Mutating a helical minibinder against IST1 homolog

The target was the tetrapod IST1 homolog, a protein associated with the ESCRT-III membrane-remodelling machinery; the sequence used may cover only one domain.

Target sequence: MLGSGFKAERLRVNLRLVINRLKLLEKKKTELAQKARKEIADYLAAGKDERARIRVEHIIREDYLVEAMEILELYCDLLLARFGLIQSMKELDSGLAEAVSTLIWAAPRLQSEVAELKIVADQLCAKYSKEYGKLCRTNQIGTVNDRVMNW

Starting binder, 90 residues: MAEARRLLRELRRIANRMDDVGDDDIDPDEFRRLARRFKRVAKRLARVLRDLARHDPDDEDLRYIRMALSDLKELFKEIVARYRRRRRRR

A model of the two together, with the target as the first chain:
């Protein structure tokens, strides 16, 4: 399935689609967090301290997801900035290893929100091999960004 | 907005299908049908986006879909160009 199926333009266009989708989601989630502050204040005013605590915990987890999305966006930008290098080199440039492995790792975990991320990951696996892709999905190489993994 | 999102999903599916069959030996009629479908859906999406912009031009979903339409049109042009190069070898 992978290997000889790399289509550079497919990767390039889908990297841009991922960036734009992530920007939209980051903005929407940030706006929801602001709205949630009022909800928490209402819980506290009503004496519902346990409910407020649960809501705060949820918002903290959402903040970690937003941070992960920002990092993935930066990695997509990096791959676009270095796209000529990706096309000209057969081997994975060491300066791109964290970005590539992190995008591959994240794809199965975020593709329901960011459908194009699956296409990006599939194209990176086509470029750098199916075997490499499998190692990334379990972080066996150890180059996946820790903040993304821990969201 | 629901129609715009549906049309964008359809455009993605068509482009991906054309990209896949453009790599394989393909019935030229199927490729042409897909290309016509893409153009038709893209025109309809563009029309829907113009109508939405009259009501809320700063809508972030609208901005996202506009950018996505532009990107998919770029991919379409590359797919067609690649297909034509392969045909001309004959």
């Amino acid at each position: 399935m992978l290997g000889s199926g790399f289509k550079a333009e497919r990767l390039r266009v889908n990297l841009r689609l991922v960036i734009n989708r992530l920007k939209l989601l980051e903005k929407k989630k940030t706006e929801l967090a602001q709205k949630a502050r009022k909800e928490i204040a209402d819980y506290l005013a009503a004496g519902k301290d346990e409910r407020a605590r649960i809501r705060v915990e949820h918002i903290i987890r959402e903040d970690y997801l937003v941070e992960a999305m920002e990092i993935l966006e930066l990695y997509c930008d990096l791959l676009l900035a270095r796209f000529g290098l990706i096309q000209s080199m057969k081997e994975l440039d060491s300066g791109l290893a964290e970005a590539v492995s992190t995008l591959i790792w994240a794809a199965p975990r975020l593709q329901s929100e960011v459908a194009e991320l699956k296409i990006v990951a599939d194209q990176l696996c086509a470029k750098y091999s199916k075997e490499y892709g499998k190692l990334c999905r379990t972080n066996q190489i150890g180059t996946v960004n820790d903040r993304v993994m821990n969201w | 907005m629901a129609e715009a999102r549906r049309l964008l999903r359809e455009l993605r599916r068509i482009a991906n299908r054309m990209d896949d069959v453009g790599d394989d030996d393909i019935d030229p009629d199927e490729f042409r049908r897909l290309a016509r479908r893409f153009k038709r859906v893209a025109k309809r999406l563009a029309r829907v986006l113009r109508d939405l912009a009259r009501h809320d031009p700063d809508d972030e979903d609208l901005r996202y879909i506009r950018m996505a339409l532009s990107d998919l049109k770029e991919l379409f042009k590359e797919i067609v160009a690649r297909y034509r190069r392969r045909r001309r070898r004959r």

The site ran along a target helix from E9 to K28, with K7 in the preceding loop and E116 and I119 on another helix. It was rich in arginine and lysine, with hydrophobic V13, L17 and L24 among them, and the binder faced it with helices 1 and 3. All structures and binding effects described here were computed, and none was measured. Each mutant was made from, and compared with, the working design, meaning the highest-ranked sequence accepted up to then. Residues belong to the binder unless labelled as the target's.

The first mutant, L75A, ranked far lower than the start. On helix 3, leucine had lain against target E9 and V13, whereas alanine reached only V13. D71 gained a hydrogen bond to target N20 but left target L17, and D19 and D23 stopped resting against target K7. Alanine was probably too small to fill this part of the interface.

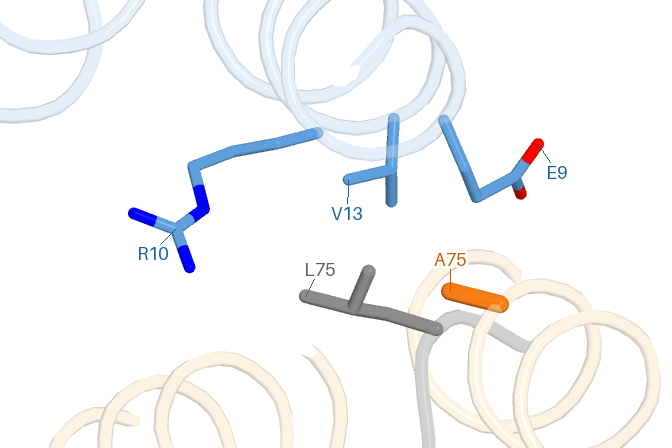
L75A beside target E9, R10 and V13, with the old side chain gray, the new one orange and target residues blue. Dashes in these pictures mark polar contacts in a single prediction; a bond that most other predictions lack is treated as absent in the text.

Predicted binding was much weaker for D71N/E78D, both on helix 3. Neutral asparagine replaced the salt bridge between D71 and target R16 with a hydrogen bond, while staying against target L17. The shorter D78 still touched target E9. Losing the charge pair may have hurt, but neither mutation was tested alone.

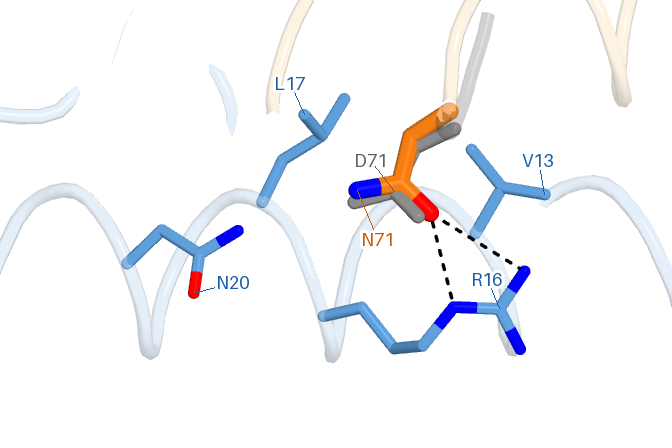
D71N with target V13, R16, L17 and N20.

N16M ranked higher and became the working design. On helix 1, asparagine had only grazed target R10 and I119, and methionine settled against both. Its longer, flexible, nonpolar side chain plausibly suited the isoleucine and the hydrocarbon stem of the arginine.

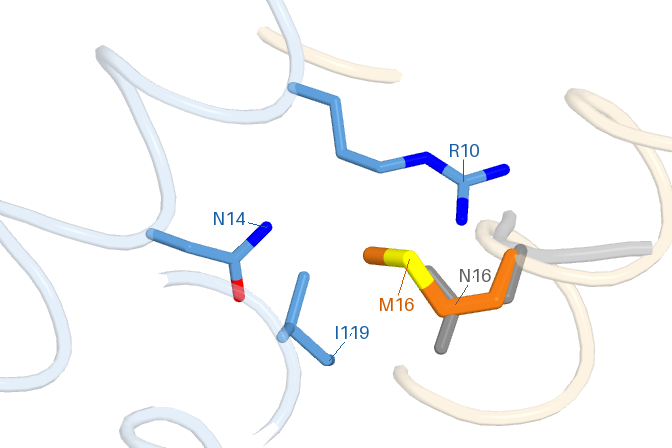
N16M with target R10, N14 and I119.

With A68M/D71I, the ranking fell a long way. On helix 3, A68 had been just within reach of target L17, and D71 had touched that leucine and paired with target R16. The mutant could not be placed reliably on the target, so its contacts were unknown. Crowding by methionine, or a nonpolar group beside the arginine's charge, could have been responsible.

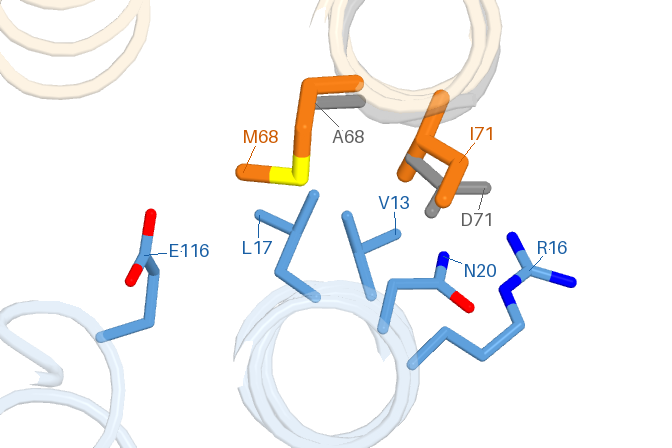
A68M/D71I with target V13, R16, L17, N20 and E116.

R12Y/L75F gave stronger predicted binding and was carried forward together with M16. On helix 1, tyrosine gave up the arginine's salt bridge to target E116 but stayed against that residue, reached target L17 and hydrogen-bonded to target N14. On helix 3, L75 had by then touched only target V13, while phenylalanine covered target E9, R10 and V13.

Elsewhere, D19 and D20 gained salt bridges to target K7, and M16 left target I119. D71 lost its bridge to target R16 and its contact with target L17, but hydrogen-bonded to target N20. The broad rings probably covered the target's nonpolar surface better, although the gain could not be assigned to either one.

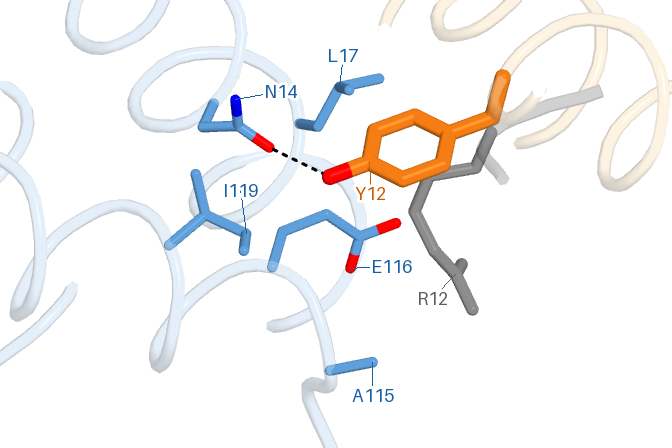
R12Y with target N14, L17, A115, E116 and I119.

Y12F left the ranking essentially unchanged, so tyrosine stayed. Removing the hydroxyl removed the hydrogen bond to target N14. The ring remained against target L17 and E116, and both it and M16 now reached target I119. The hydrogen bond therefore seemed dispensable, or was offset by the added nonpolar contact.

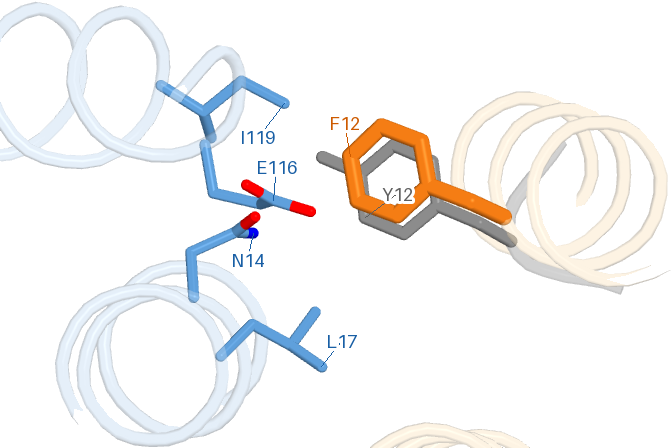
Y12F with target N14, L17, E116 and I119.

D23H, on helix 1, ranked about level with the working design and was not kept. Histidine lay against target K7 as aspartate had. D19 lost its salt bridge to that lysine, and M16 gained a backbone hydrogen bond to target R10. Position 23 apparently did not need a negative charge.

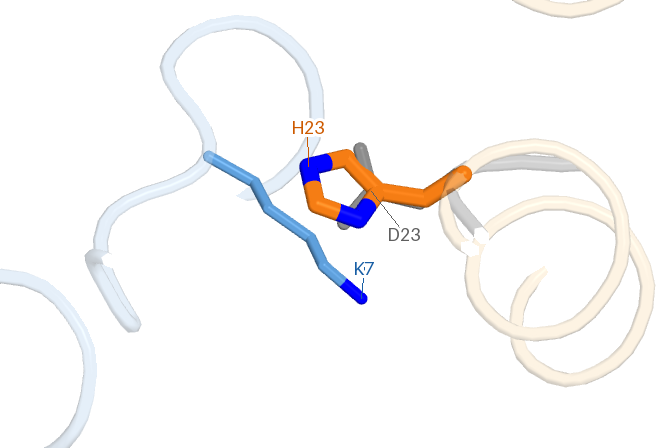
D23H next to target K7.

For D19W/M67S, predicted binding was far weaker. D19 on helix 1 had formed salt bridges with target K7 and R10, and M67 on helix 3 had rested against target N20. No trustworthy bound arrangement emerged for the mutant. A bulky, uncharged ring could not supply those charge pairs and serine offered much less surface than methionine, so either change might have caused the drop.

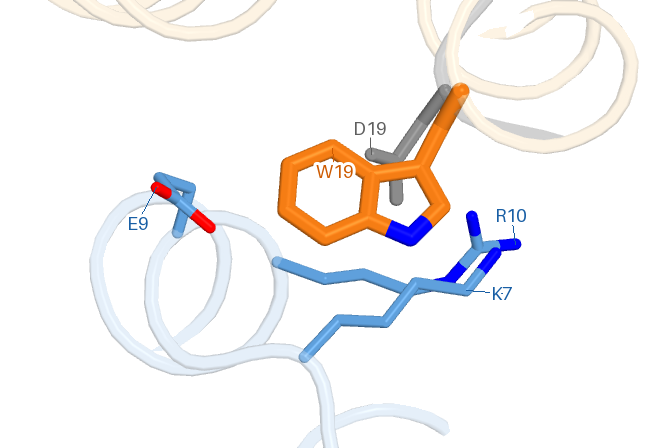
D19W with target K7, E9 and R10, the mutant laid onto the earlier design's pose.

D61E made no appreciable difference to the ranking, and aspartate was retained. The longer glutamate on helix 3 preserved the salt bridge to target K28 and also reached target L24. That extra contact brought no evident benefit.

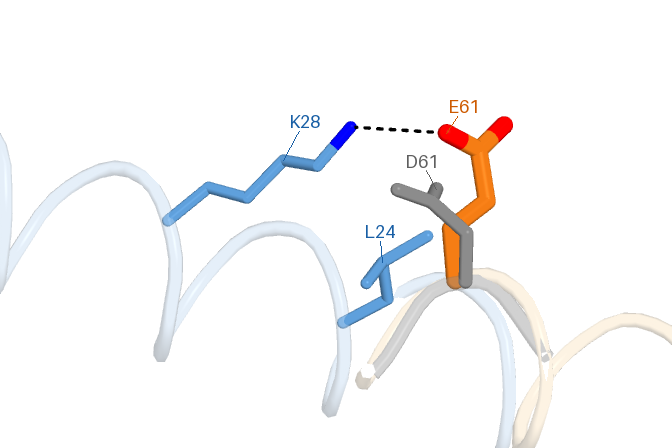
D61E with target L24 and K28.

D71E/F75Y ranked much the same as the working design, which stayed in place. D71 had touched target R16 and hydrogen-bonded to target N20; glutamate lost that bond but formed a salt bridge with the arginine. Tyrosine covered target E9, R10 and V13 just as phenylalanine had. M16 gained the backbone bond to target R10, and D19 moved against that arginine while losing its bridge to target K7. Keeping an acid at 71 and a ring at 75 may have been enough to preserve the fit.

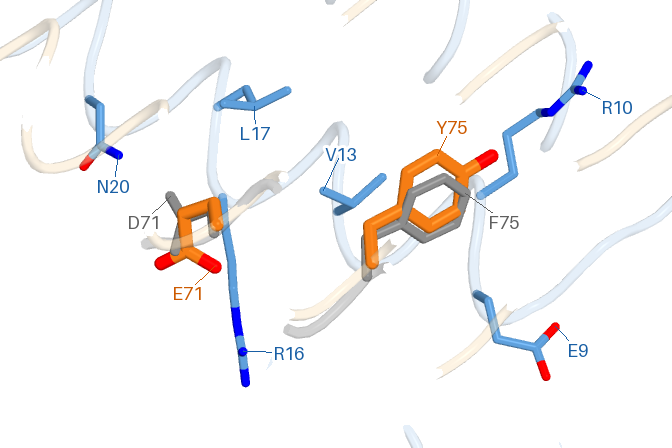
D71E/F75Y with target E9, R10, V13, R16, L17 and N20.

Predicted binding held steady with R82K, and the mutation was set aside. On helix 3, lysine made the same salt bridge to target E9 as arginine, as might be expected of another long, positive side chain. M16 and D19 shifted as they had in the previous mutant.

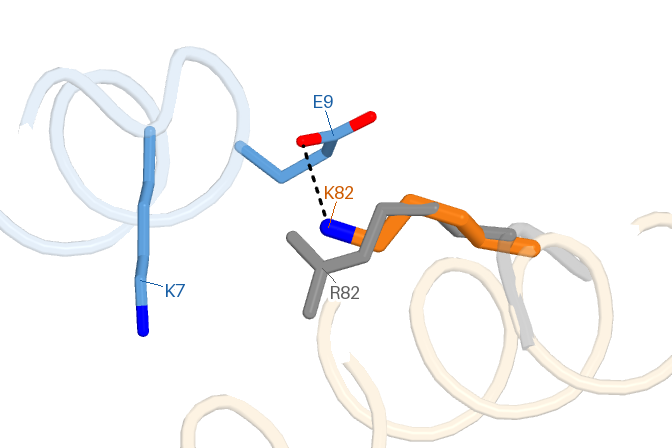
R82K with target K7 and E9.

R89A had no clear effect on the ranking and was not adopted. At the far end of helix 3, neither arginine nor alanine made a lasting contact with the target, which probably explained the indifference.

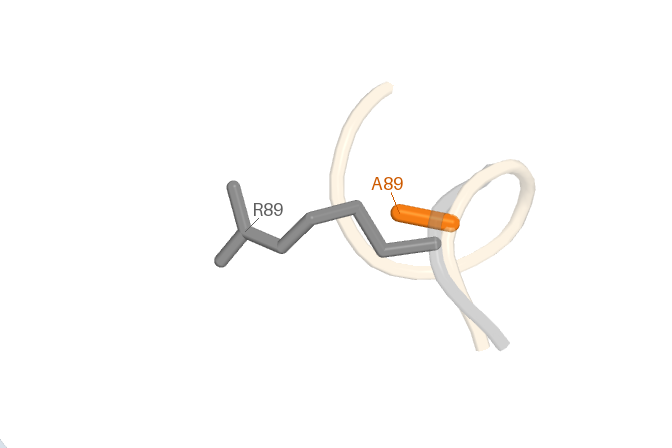
R89A, with no target residue close enough to be drawn.

E78G/R82E also ranked about level, leaving the working design as it was. E78 had touched target E9 and formed a salt bridge with target R12, and R82 had paired with target E9. Neither replacement engaged the target consistently, while D71 regained its bridge to target R16. The charge pairs toward this end of helix 3 seemed to contribute little, unless the restored bridge compensated for them.

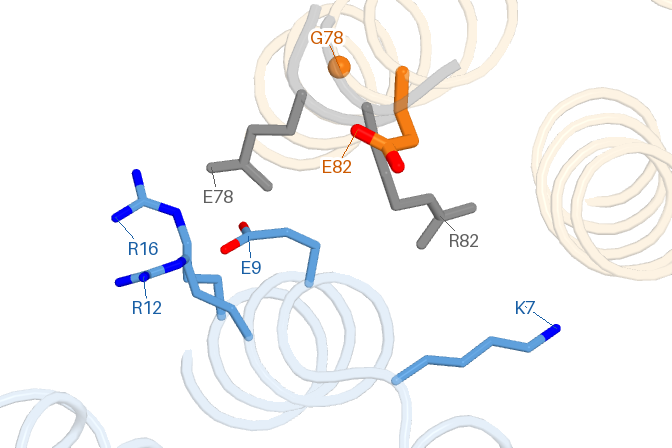
E78G/R82E with target K7, E9, R12 and R16.

With D61A, predicted binding was roughly unchanged, and D61 was again retained. Alanine lost the salt bridge to target K28 and only brushed target L24, and D23 slipped away from target K7. Together with D61E, this suggested that the bridge was optional, perhaps because water competes well for charges at the edge of an interface.

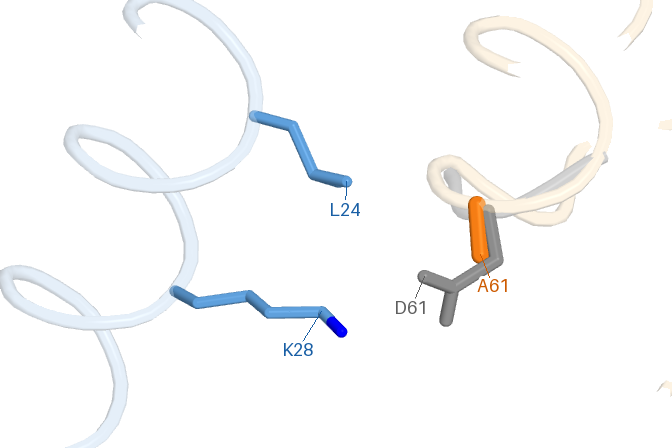
D61A with target L24 and K28.

D19G/Y64K ranked far below the working design. Glycine removed the acid that had paired with target K7 and R10, and lysine replaced a helix 3 ring that had spanned target N20, R21 and L24. The mutant's position on the target was too uncertain to read contacts from. Glycine might have loosened helix 1, and lysine might have been repelled by target R21, but their effects were not separated.

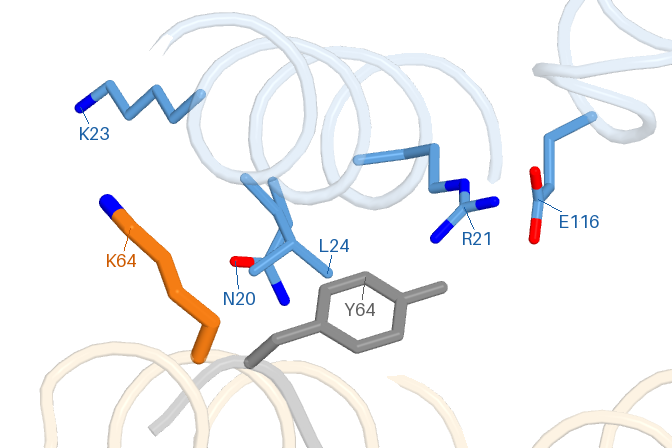
Y64K with target N20, R21, K23, L24 and E116.

L72I produced no real change in rank and was not carried forward. On helix 3, leucine had only skimmed target V13 and L17, whereas isoleucine sat more firmly against L17. M16 regained target I119 and made the backbone bond to target R10. These contacts did not explain why the ranking stayed flat.

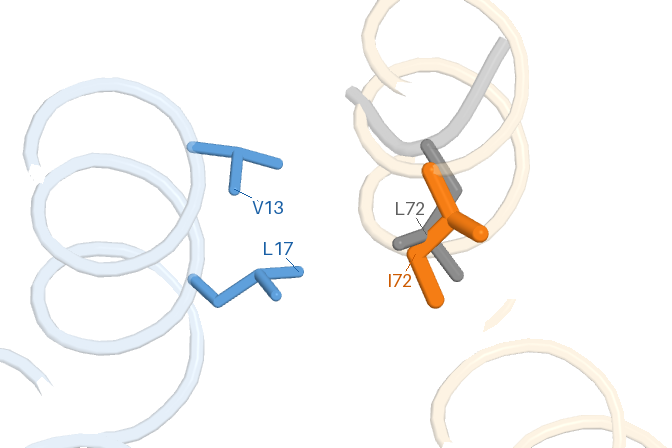
L72I with target V13 and L17.

Predicted binding for D20E was comparable to that of the working design, which was kept. On helix 1, aspartate had formed salt bridges with target K7 and R10, and glutamate held only the one to R10. M16 again gained its backbone bond to that arginine. Either acid appeared to suit this basic patch.

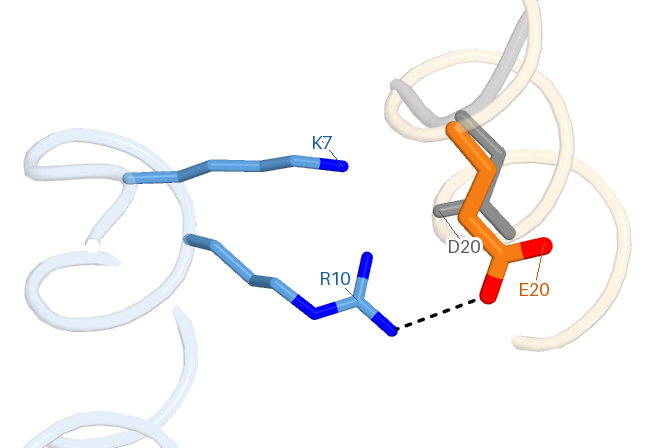
D20E with target K7 and R10.

The best design overall was R12Y/N16M/L75F. It ranked far higher than the start, and its interface was predicted with confidence.

Final binder: MAEARRLLRELYRIAMRMDDVGDDDIDPDEFRRLARRFKRVAKRLARVLRDLARHDPDDEDLRYIRMALSDLKEFFKEIVARYRRRRRRR

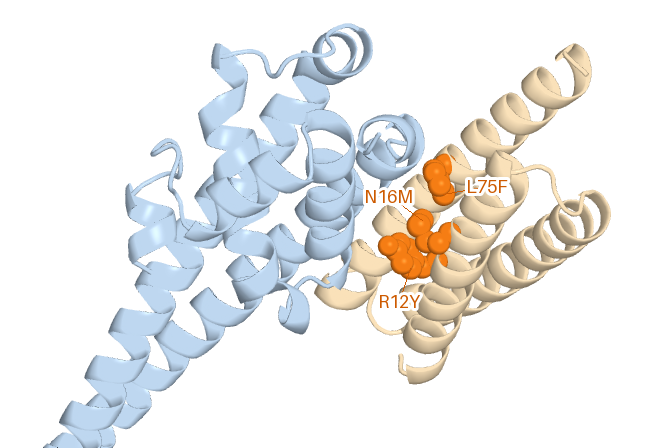
The whole final complex, with the target pale blue, the binder pale orange and the side chains that differ from the start as orange spheres.

Against this target, the predictions favored large, mostly nonpolar side chains in the middle of the interface. Methionine at binder position 16, beside target R10, was the only gain traced to a single mutation. Aromatic rings at 12, against target L17 and E116, and at 75, over target E9, R10 and V13, helped as a pair. Phenylalanine and tyrosine both appeared acceptable at these positions, while alanine at 75 was clearly disfavored.

The predictions also favored keeping acids at 19 and 20, facing target K7 and R10, and at 71, near target R16 and N20, along with Y64 and M67 over the surface around target N20. Glutamate was tolerated at 20 and 71. Every mutant that removed the acid at 19 or 71 ranked far lower, as did those replacing Y64 or M67. Each carried a second mutation, however, so these were changes to avoid rather than proven individual requirements. Positions 23, 61, 78, 82 and 89 tolerated loss of their charge, and nothing tried there strengthened predicted binding.